The target is a RICIN domain-containing protein from an unclassified Streptomyces, possibly just one domain of it.

Target sequence: MKQHVKPRRHRTLLTFAAATAMAALSTTSAQAAQQLPADFEINRIVNQQSGFCLEVNDGNPENGARAQQWSCAGGTSAWMRWRWEKIGPVDPNVWGGGGTVYRIRNASTNKCLEVADSRLDNGAPVQQWTCENVNTQKWILDHDPWTFRTAVLANLNSLKCLEIPDASVGSNGALAHQWTCGEGIAQKWDY

Starting minibinder sequence: MKKFEFPNRPPTEEDLRYAVEYFAESAEGFLERARETDDPEERADALERAEFSARNARLYLEALR

Structure prediction before any mutation:
């Protein structure tokens, strides 16, 4: 007569489905965070009209070196990479569309993207300068609803947008300036 | 050529169709420039812009479903 004693198995009644509501909330929060550059994120800033990358010419270390666009094909160069330093939400009385204010620092030169001389006029040069706590070195990222990571970049001092002028937008070395914000894709940037 | 703009609102179906047409025409124009030039650097730049434009056309076409 065979006698069998089977080992007893303890059943763990842990359910793995308990996080459904948490997943929905987490998904919403994660999407919002992914649409904005994380604090200290380093990336390329690509013009939607040209497909070219914002850079400082050959990593020129000087104050006043102009921001320009160049083919992204050499895309590992630090002078076409930018570090996003998050400041916080923009005051809705300043910018009614909402947005997030950043300092934008060149990864090669460690200098800040600014509008020259705190100018308020169309065509004012965009350049790098030693980082200071001034509004001309702060940029409102106002997310464009057409794509996941496209925005206008409005200068906090002038409320004008970073742009590659239409007349030169097809060229390597085209110089960035500020211009009244509109709907043209020369003012739209992938980040 | 029509000037393309992104309205400051979510795109309508008509907006997306216009964007597809715009970027497809742009890609075609850059491919033609790449074929016409004898300068290798200009050719590479034109091909880069053609690829970028074609990518955008596909992106907006997919949004139409």
């Amino acid at each position: 007569m065979k006698q069998h004693v089977k080992p007893r198995r303890h059943r763990t009644l842990l359910t793995f489905a308990a996080a459904t509501a948490m997943a929905a909330l987490s998904t919403t929060s994660a999407q919002a965070a992914q649409q904005l550059p994380a604090d200290f994120e380093i990336n390329r800033i690509v013009n939607q009209q040209s497909g070219f990358c914002l850079e400082v010419n050959d990593g020129n270390p000087e104050n006043g070196a102009r921001a320009q666009q160049w083919s992204c094909a050499g895309g590992t160069s630090a002078w076409m990479r930018w570090r996003w330093e998050k400041i916080g939400p923009v005051d809705p009385n300043v910018w009614g569309g909402g947005g997030t204010v950043y300092r934008i620092r060149n990864a090669s030169t460690n200098k800040c993207l600014e509008v020259a001389d705190s100018r308020l006029d169309n065509g004012a040069p965009v350049q790098q300068w030693t980082c200071e706590n001034v509004n001309t070195q702060k940029w409102i990222l106002d997310h464009d609803p057409w794509t996941f990571r496209t925005a206008v970049l409005a200068n906090l001092n002038s409320l004008k947008c970073l742009e590659i002028p239409d007349a030169s937008v097809g060229s390597n070395g085209a110089l960035a300036h500020q211009w009244t914000c509109g709907e043209g894709i020369a003012q739209k940037w992938d980040y | 050529m029509k000037k393309f703009e992104f309205p400051n609102r979510p795109p309508t179906e008509e907006d997306l169709r216009y964007a597809v047409e715009y970027f497809a025409e742009s890609a075609e124009g850059f491919l033609e420039r790449a074929r016409e030039t004898d300068d290798p650097e200009e050719r590479a730049d034109a091909l880069e812009r053609a690829e970028f434009s074609a990518r955008n056309a596909r992106l907006y076409l997919e949004a139409l479903r």

All the structures here are modeled, so every effect on binding is a prediction rather than a measurement.

We begin with Ser53Phe, in the binder's second helix, and computed binding goes up sharply. The serine has no lasting contact with the target, whereas the phenylalanine lies against a target loop at Gln49, Ser50 and Gly51. A glycine leaves the backbone exposed, and a broad, flat ring is plausibly a good way to cover it. The binder also shifts, and its Glu48 trades contact with target Ser71 for a salt bridge to target Arg44, so the gain may extend beyond the ring. This mutant becomes the incumbent, the design to beat.

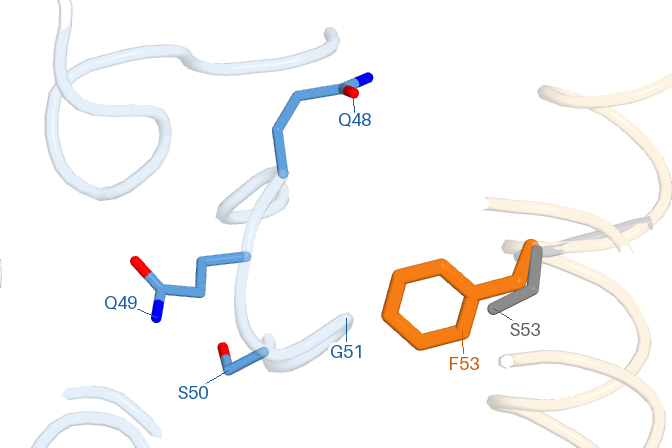
Ser53Phe beside target Gln48, Gln49, Ser50 and Gly51, with the old binder overlaid on the new pose, the old side chain gray, the new one orange and target residues blue. Here and below, any dashes link polar atoms that lie close in one sampled model; some don't hold up in repeat predictions, and the text doesn't count them.

With Phe53Ile, predicted affinity falls steeply. The ring's contact with target Gln49 through Gly51 gives way to a model with no reliable binding pose. Isoleucine is hydrophobic too, but it is smaller and branches close to the backbone, so it probably cannot cover the same surface. We keep the phenylalanine.

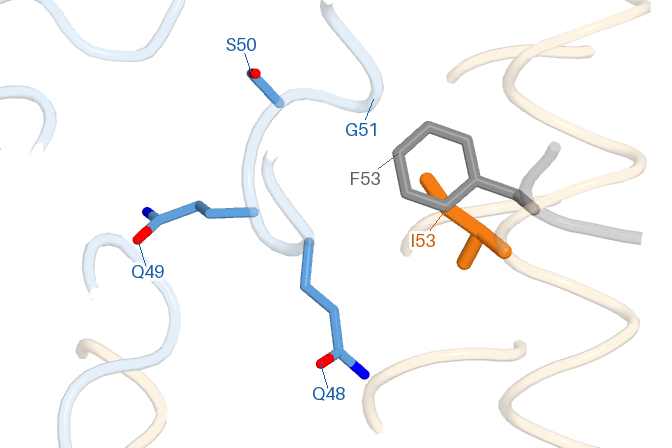
Phe53Ile with target Gln48, Gln49, Ser50 and Gly51.

Arg65Ile leaves predicted binding essentially unchanged. This is the binder's C-terminal residue, and neither side chain holds on to the target, which fits the indifference to losing a charge. The incumbent stays.

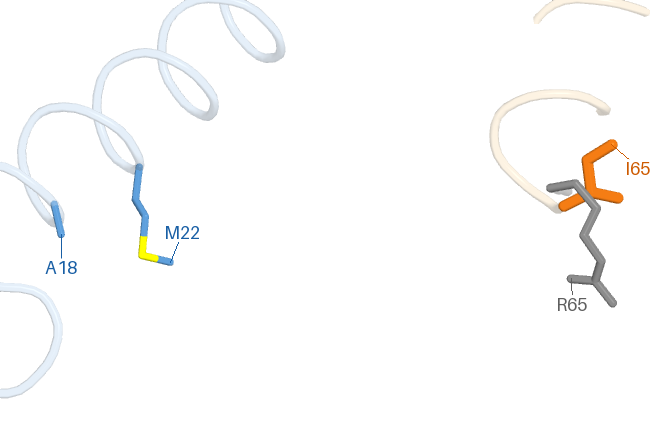
Arg65Ile with target Ala18 and Met22.

Next comes Phe23Tyr/Glu62Gln, which the calculation strongly disfavors. Phe23, in the binder's first helix, rests on target Ile185; the tyrosine instead makes a hydrogen bond to target Gln48. The pose moves, and binder Phe6 comes away from target Ile185 and Lys188, while binder Pro7 stops packing against target Trp146. Position 62, in the second helix, has no stable contact either way. A new hydroxyl disturbing the hydrophobic packing is the likelier explanation, although the two mutations are not tested apart.

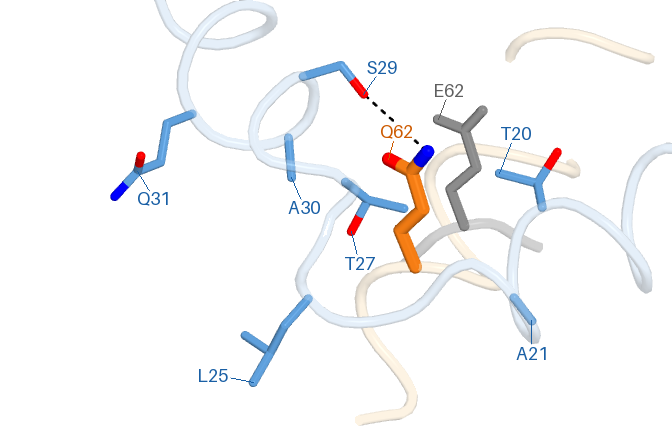
The Glu62Gln mutation with target residues including Thr20, Ala21, Leu25 and Gln31.

For Glu48Ala/Phe53Leu, predicted binding is greatly reduced. In the incumbent, Glu48 pairs with target Arg44 and lies against Cys72 and Ala73, while Phe53 covers target Gln49 through Gly51. With both side chains made smaller, the binder has no dependable placement. This mutant alone cannot tell us which loss matters.

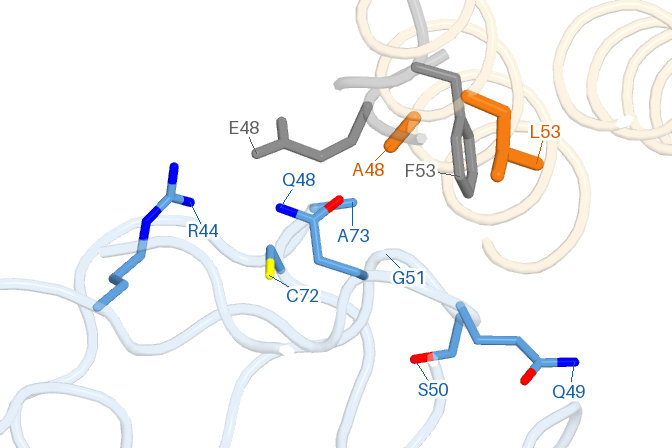
Glu48Ala and Phe53Leu with target residues including Arg44, Gln49, Ser50, Gly51 and Cys72.

Arg17Lys/Arg49Tyr is computed to be highly unfavorable. Binder Arg17, in the first helix, has no persistent target contact. Binder Arg49, in the second, donates a hydrogen bond to the backbone of target Ser50 and lies along the target's Gly51 and Phe52. The mutant yields no trustworthy pose. Suspicion falls on position 49, since a rigid tyrosine would struggle to reproduce arginine's flexible reach, but the lysine is not cleared.

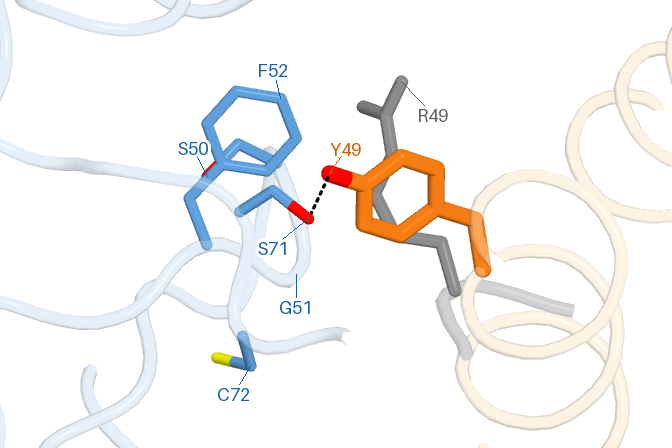
Arg49Tyr with target Ser50, Gly51, Phe52, Ser71 and Cys72.

Now Glu48Gly: computed binding stays about level. The salt bridge to target Arg44 disappears, along with the packing against Cys72 and Ala73, and the pose adjusts. An exposed ion pair competes with water, which may be why this one seems dispensable. In hindsight, that points toward the leucine as the trouble in Glu48Ala/Phe53Leu. With nothing gained, the incumbent keeps Glu48.

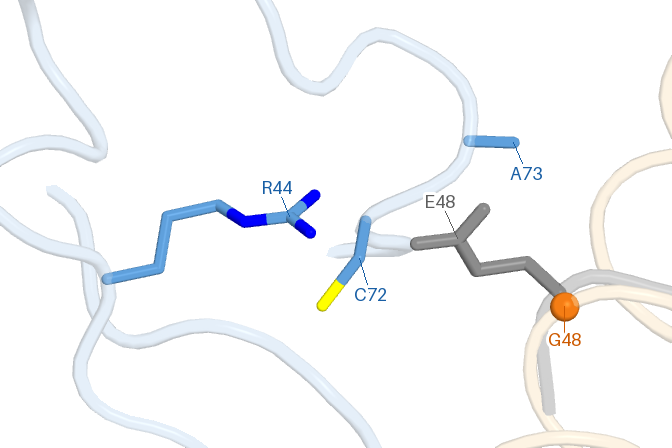
Glu48Gly with target Arg44, Cys72 and Ala73.

Phe52Asn sends predicted affinity far down. The binder's Phe52, in the second helix, sits against target Val46, Gln48, Gly51 and Asp190; with asparagine there, the model cannot settle on a convincing pose. A small polar amide probably buries too little of this patch. Because the mutation comes alone, it is good evidence that this ring is an anchor.

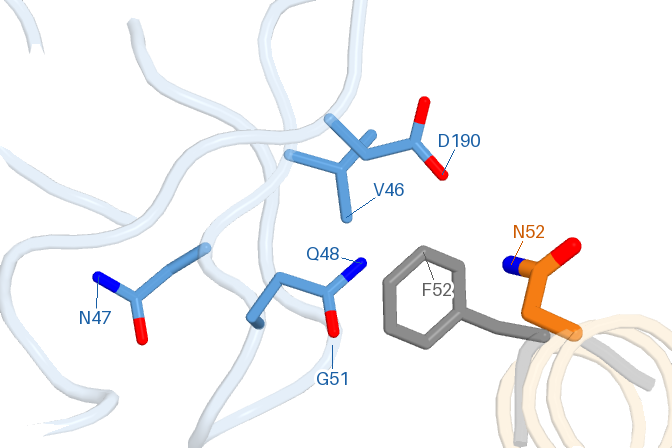
Phe52Asn overlaid on the earlier design's pose, with target Val46, Asn47, Gln48, Gly51 and Asp190.

Phe6Met/Ser26Gln is favored by the calculation. Position 6 lies in the binder's N-terminal loop. Methionine retains the phenylalanine's packing against target Trp146, Ile185 and Lys188, keeps the backbone hydrogen bond with Glu183, and also reaches Asp144. As the pose shifts, binder Phe4 gains a backbone hydrogen bond with target Ile185 and binder Met1 meets target Gln49. Binder Pro7 now leans on target Glu183, which binder Asn8 releases. The flexible methionine may let the loop seat better, but Gln26, in the first helix, could contribute indirectly, though like the serine it makes no steady contact. Both mutations join Phe53 in the new incumbent.

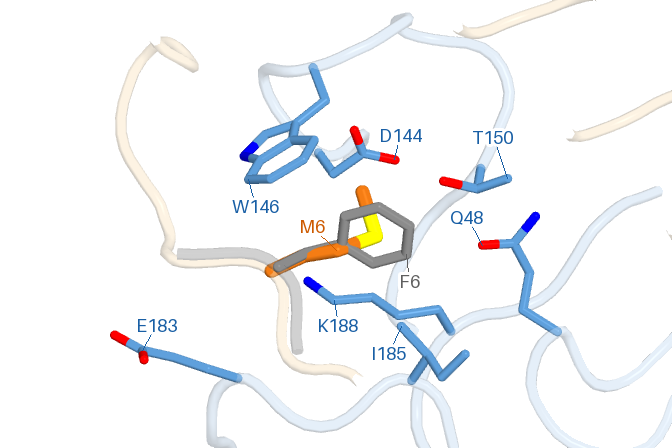
Phe6Met with target residues including Asp144, Trp146, Glu183, Ile185 and Lys188.

With Arg9Lys/Glu48Pro, computed binding goes down. In the binder's N-terminal loop, lysine preserves Arg9's backbone hydrogen bond to target Trp146. Proline gives up Glu48's contacts with target Arg44, Cys72 and Ala73, and the neighboring Arg49 loses its packing on target Gly51. Binder Arg55 gains a salt bridge with target Asp190 but also approaches the like-charged Arg149. Since glycine shed the same Glu48 contacts at no evident cost, proline's tendency to distort a helix is a better guess than the missing charge, though Lys9 may play a part.

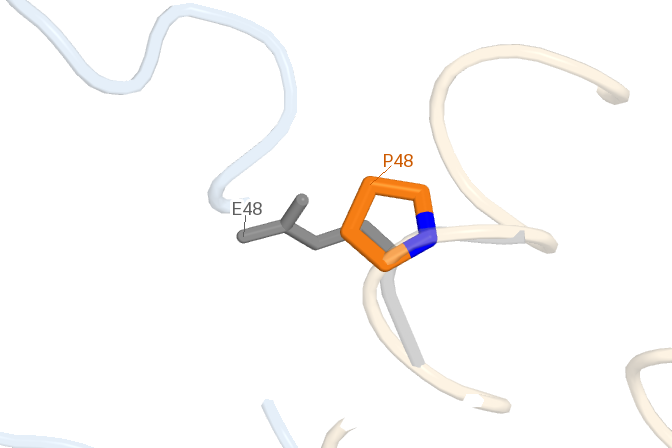
Glu48Pro, with the old binder overlaid on the new pose and no target residue near enough to draw.

Met1Leu makes no real difference to predicted affinity. Methionine touches target Gln49 and leucine does not, so this contact at the tip of the chain appears to be worth little. The incumbent stands.

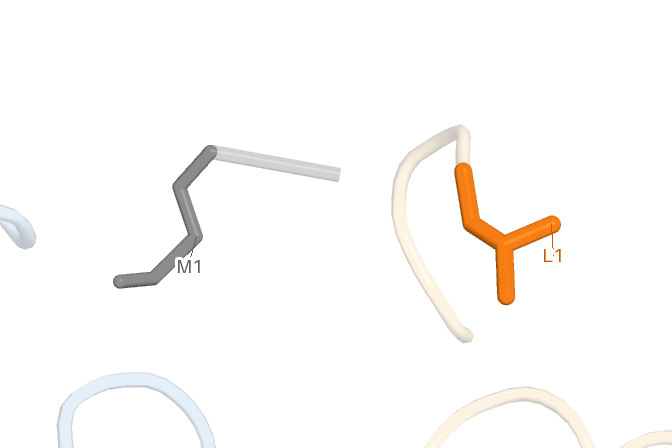
Met1Leu, with the old binder overlaid on the new pose and no target residue within drawing range.

For Glu13Tyr, predicted binding is about the same. Neither residue, early in the binder's first helix, engages the target. An added ring presumably needs a surface to lie on before it can help, and we keep the glutamate.

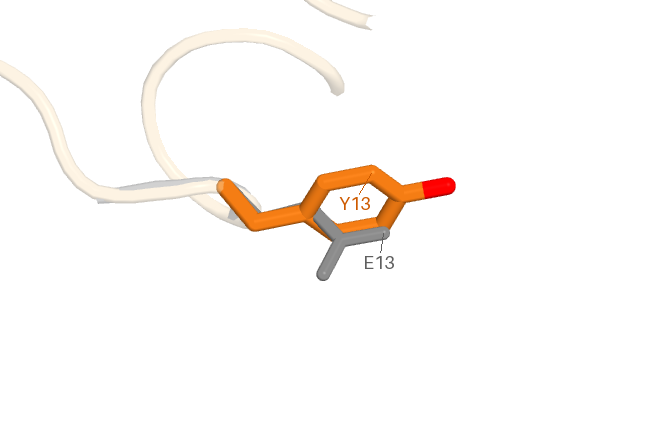
Glu13Tyr, with the old binder overlaid on the new pose and no target residue close enough to show.

The calculation heavily disfavors Lys2Arg/Phe53Leu. Lys2, in the binder's N-terminal loop, only grazes target Gln49, and arginine makes no lasting contact. Leucine fails to keep the ring's hold on target Gln49 through Gly51. The binder shifts, losing the Met1 contact and Phe4's backbone hydrogen bond with target Ile185. Leu53 is never tested alone, but it is the common element in two mutants with much weaker predicted binding.

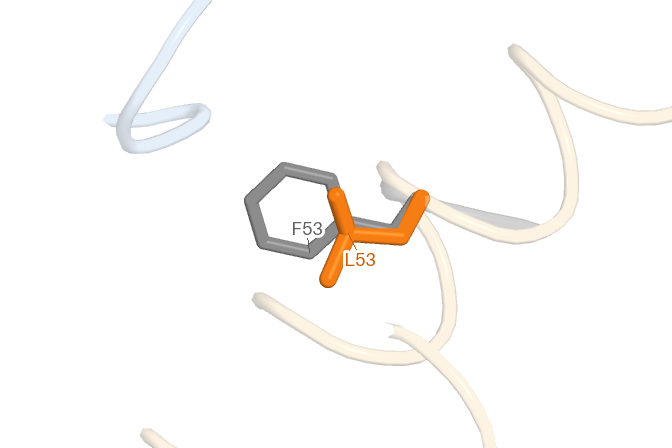
Phe53Leu, with the old binder overlaid on the new pose and no target residue near enough to include.

Phe23Ala produces a large fall in predicted affinity. Alanine no longer reaches target Ile185, and the binder adopts a different pose. Taken with the tyrosine mutant, this suggests that position 23 needs both bulk and a nonpolar tip. The ring may also help hold the binder in shape.

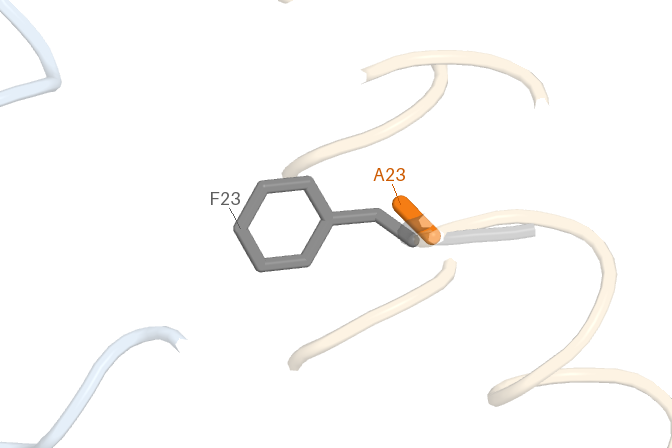
Phe23Ala, with the old binder overlaid on the new pose and no target residue close enough to draw.

When we turn to Phe53Val, computed binding goes down a long way. Valine has no stable contact where the ring met target Gln49, Ser50 and Gly51. Binder Met1 also leaves target Gln49, and binder Arg55 comes close to the like-charged target Arg149. Serine, isoleucine, leucine and valine now tell a consistent story: this loop seems to need phenylalanine's size and flat face, beyond simple hydrophobicity.

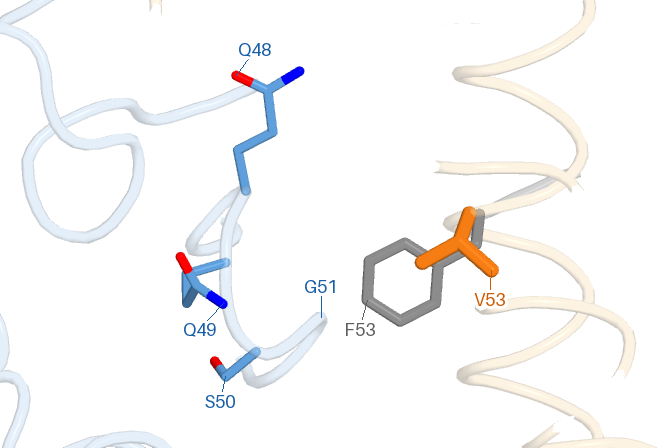
Phe53Val with target Gln48, Gln49, Ser50 and Gly51.

Met1Asn/Met6Tyr is computed to be very unfavorable. Asparagine drops the contact with target Gln49, a loss that was harmless with leucine. Tyrosine abandons Met6's site among target Asp144, Trp146, Ile185 and Lys188, along with the backbone bond to Glu183, and lands against target Trp95 and Val152. In the shifted pose, binder Lys3 loses its salt bridge to target Asp166, and binder Phe4 its packing on target Trp146 and backbone bond with Ile185. Position 6 is the likelier cause, though it is not isolated. Phenylalanine did occupy this site, so the hydroxyl may be more of a problem than the ring.

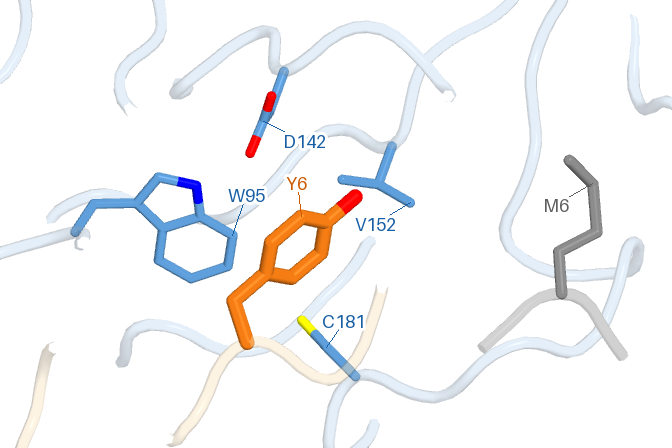
Met6Tyr, with the old binder overlaid on the new pose, beside target Trp95, Asp142, Val152 and Cys181.

The best design overall is therefore Phe6Met/Ser26Gln/Ser53Phe, with a confidently modeled interface and predicted binding far above that of the starting design.

Its sequence: MKKFEMPNRPPTEEDLRYAVEYFAEQAEGFLERARETDDPEERADALERAEFFARNARLYLEALR

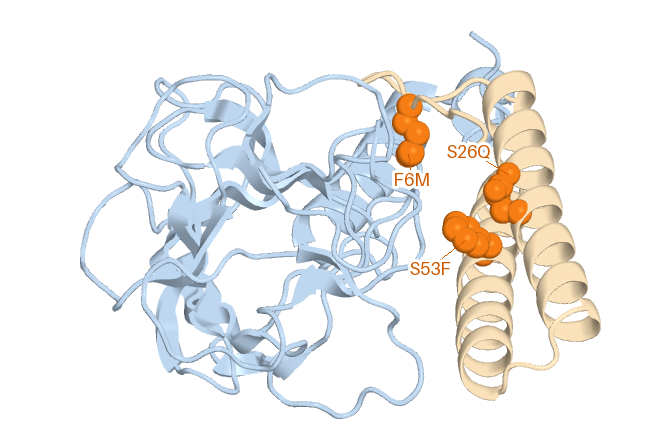
The whole final complex, with the target pale blue, the binder pale orange and the side chains that differ from the start as orange spheres.

So what does this target want? The predictions favor a binder that covers two patches of its loops. On the first, from target Val46 to Phe52, they favor phenylalanines at binder positions 52 and 53, and probably an arginine at 49 to reach the target's backbone. On the second, around target Trp146 and Ile185, they favor phenylalanine at binder position 23 and a nonpolar side chain at 6, with methionine, accompanied by Gln26, ahead of phenylalanine. The binder's N-terminal loop secures that patch with backbone hydrogen bonds to target Trp146, Glu183 and Ile185.

The predictions argue against smaller side chains at binder positions 23, 52 and 53, even hydrophobic ones at 53. Less firmly, since these came in pairs, they argue against tyrosine at 6, 23 or 49 and proline at 48. Positions 1, 13 and 65 show room for change, and the salt bridge from position 48 appears optional. Above all, the calculations favor well-shaped nonpolar side chains lying closely against the target's loops.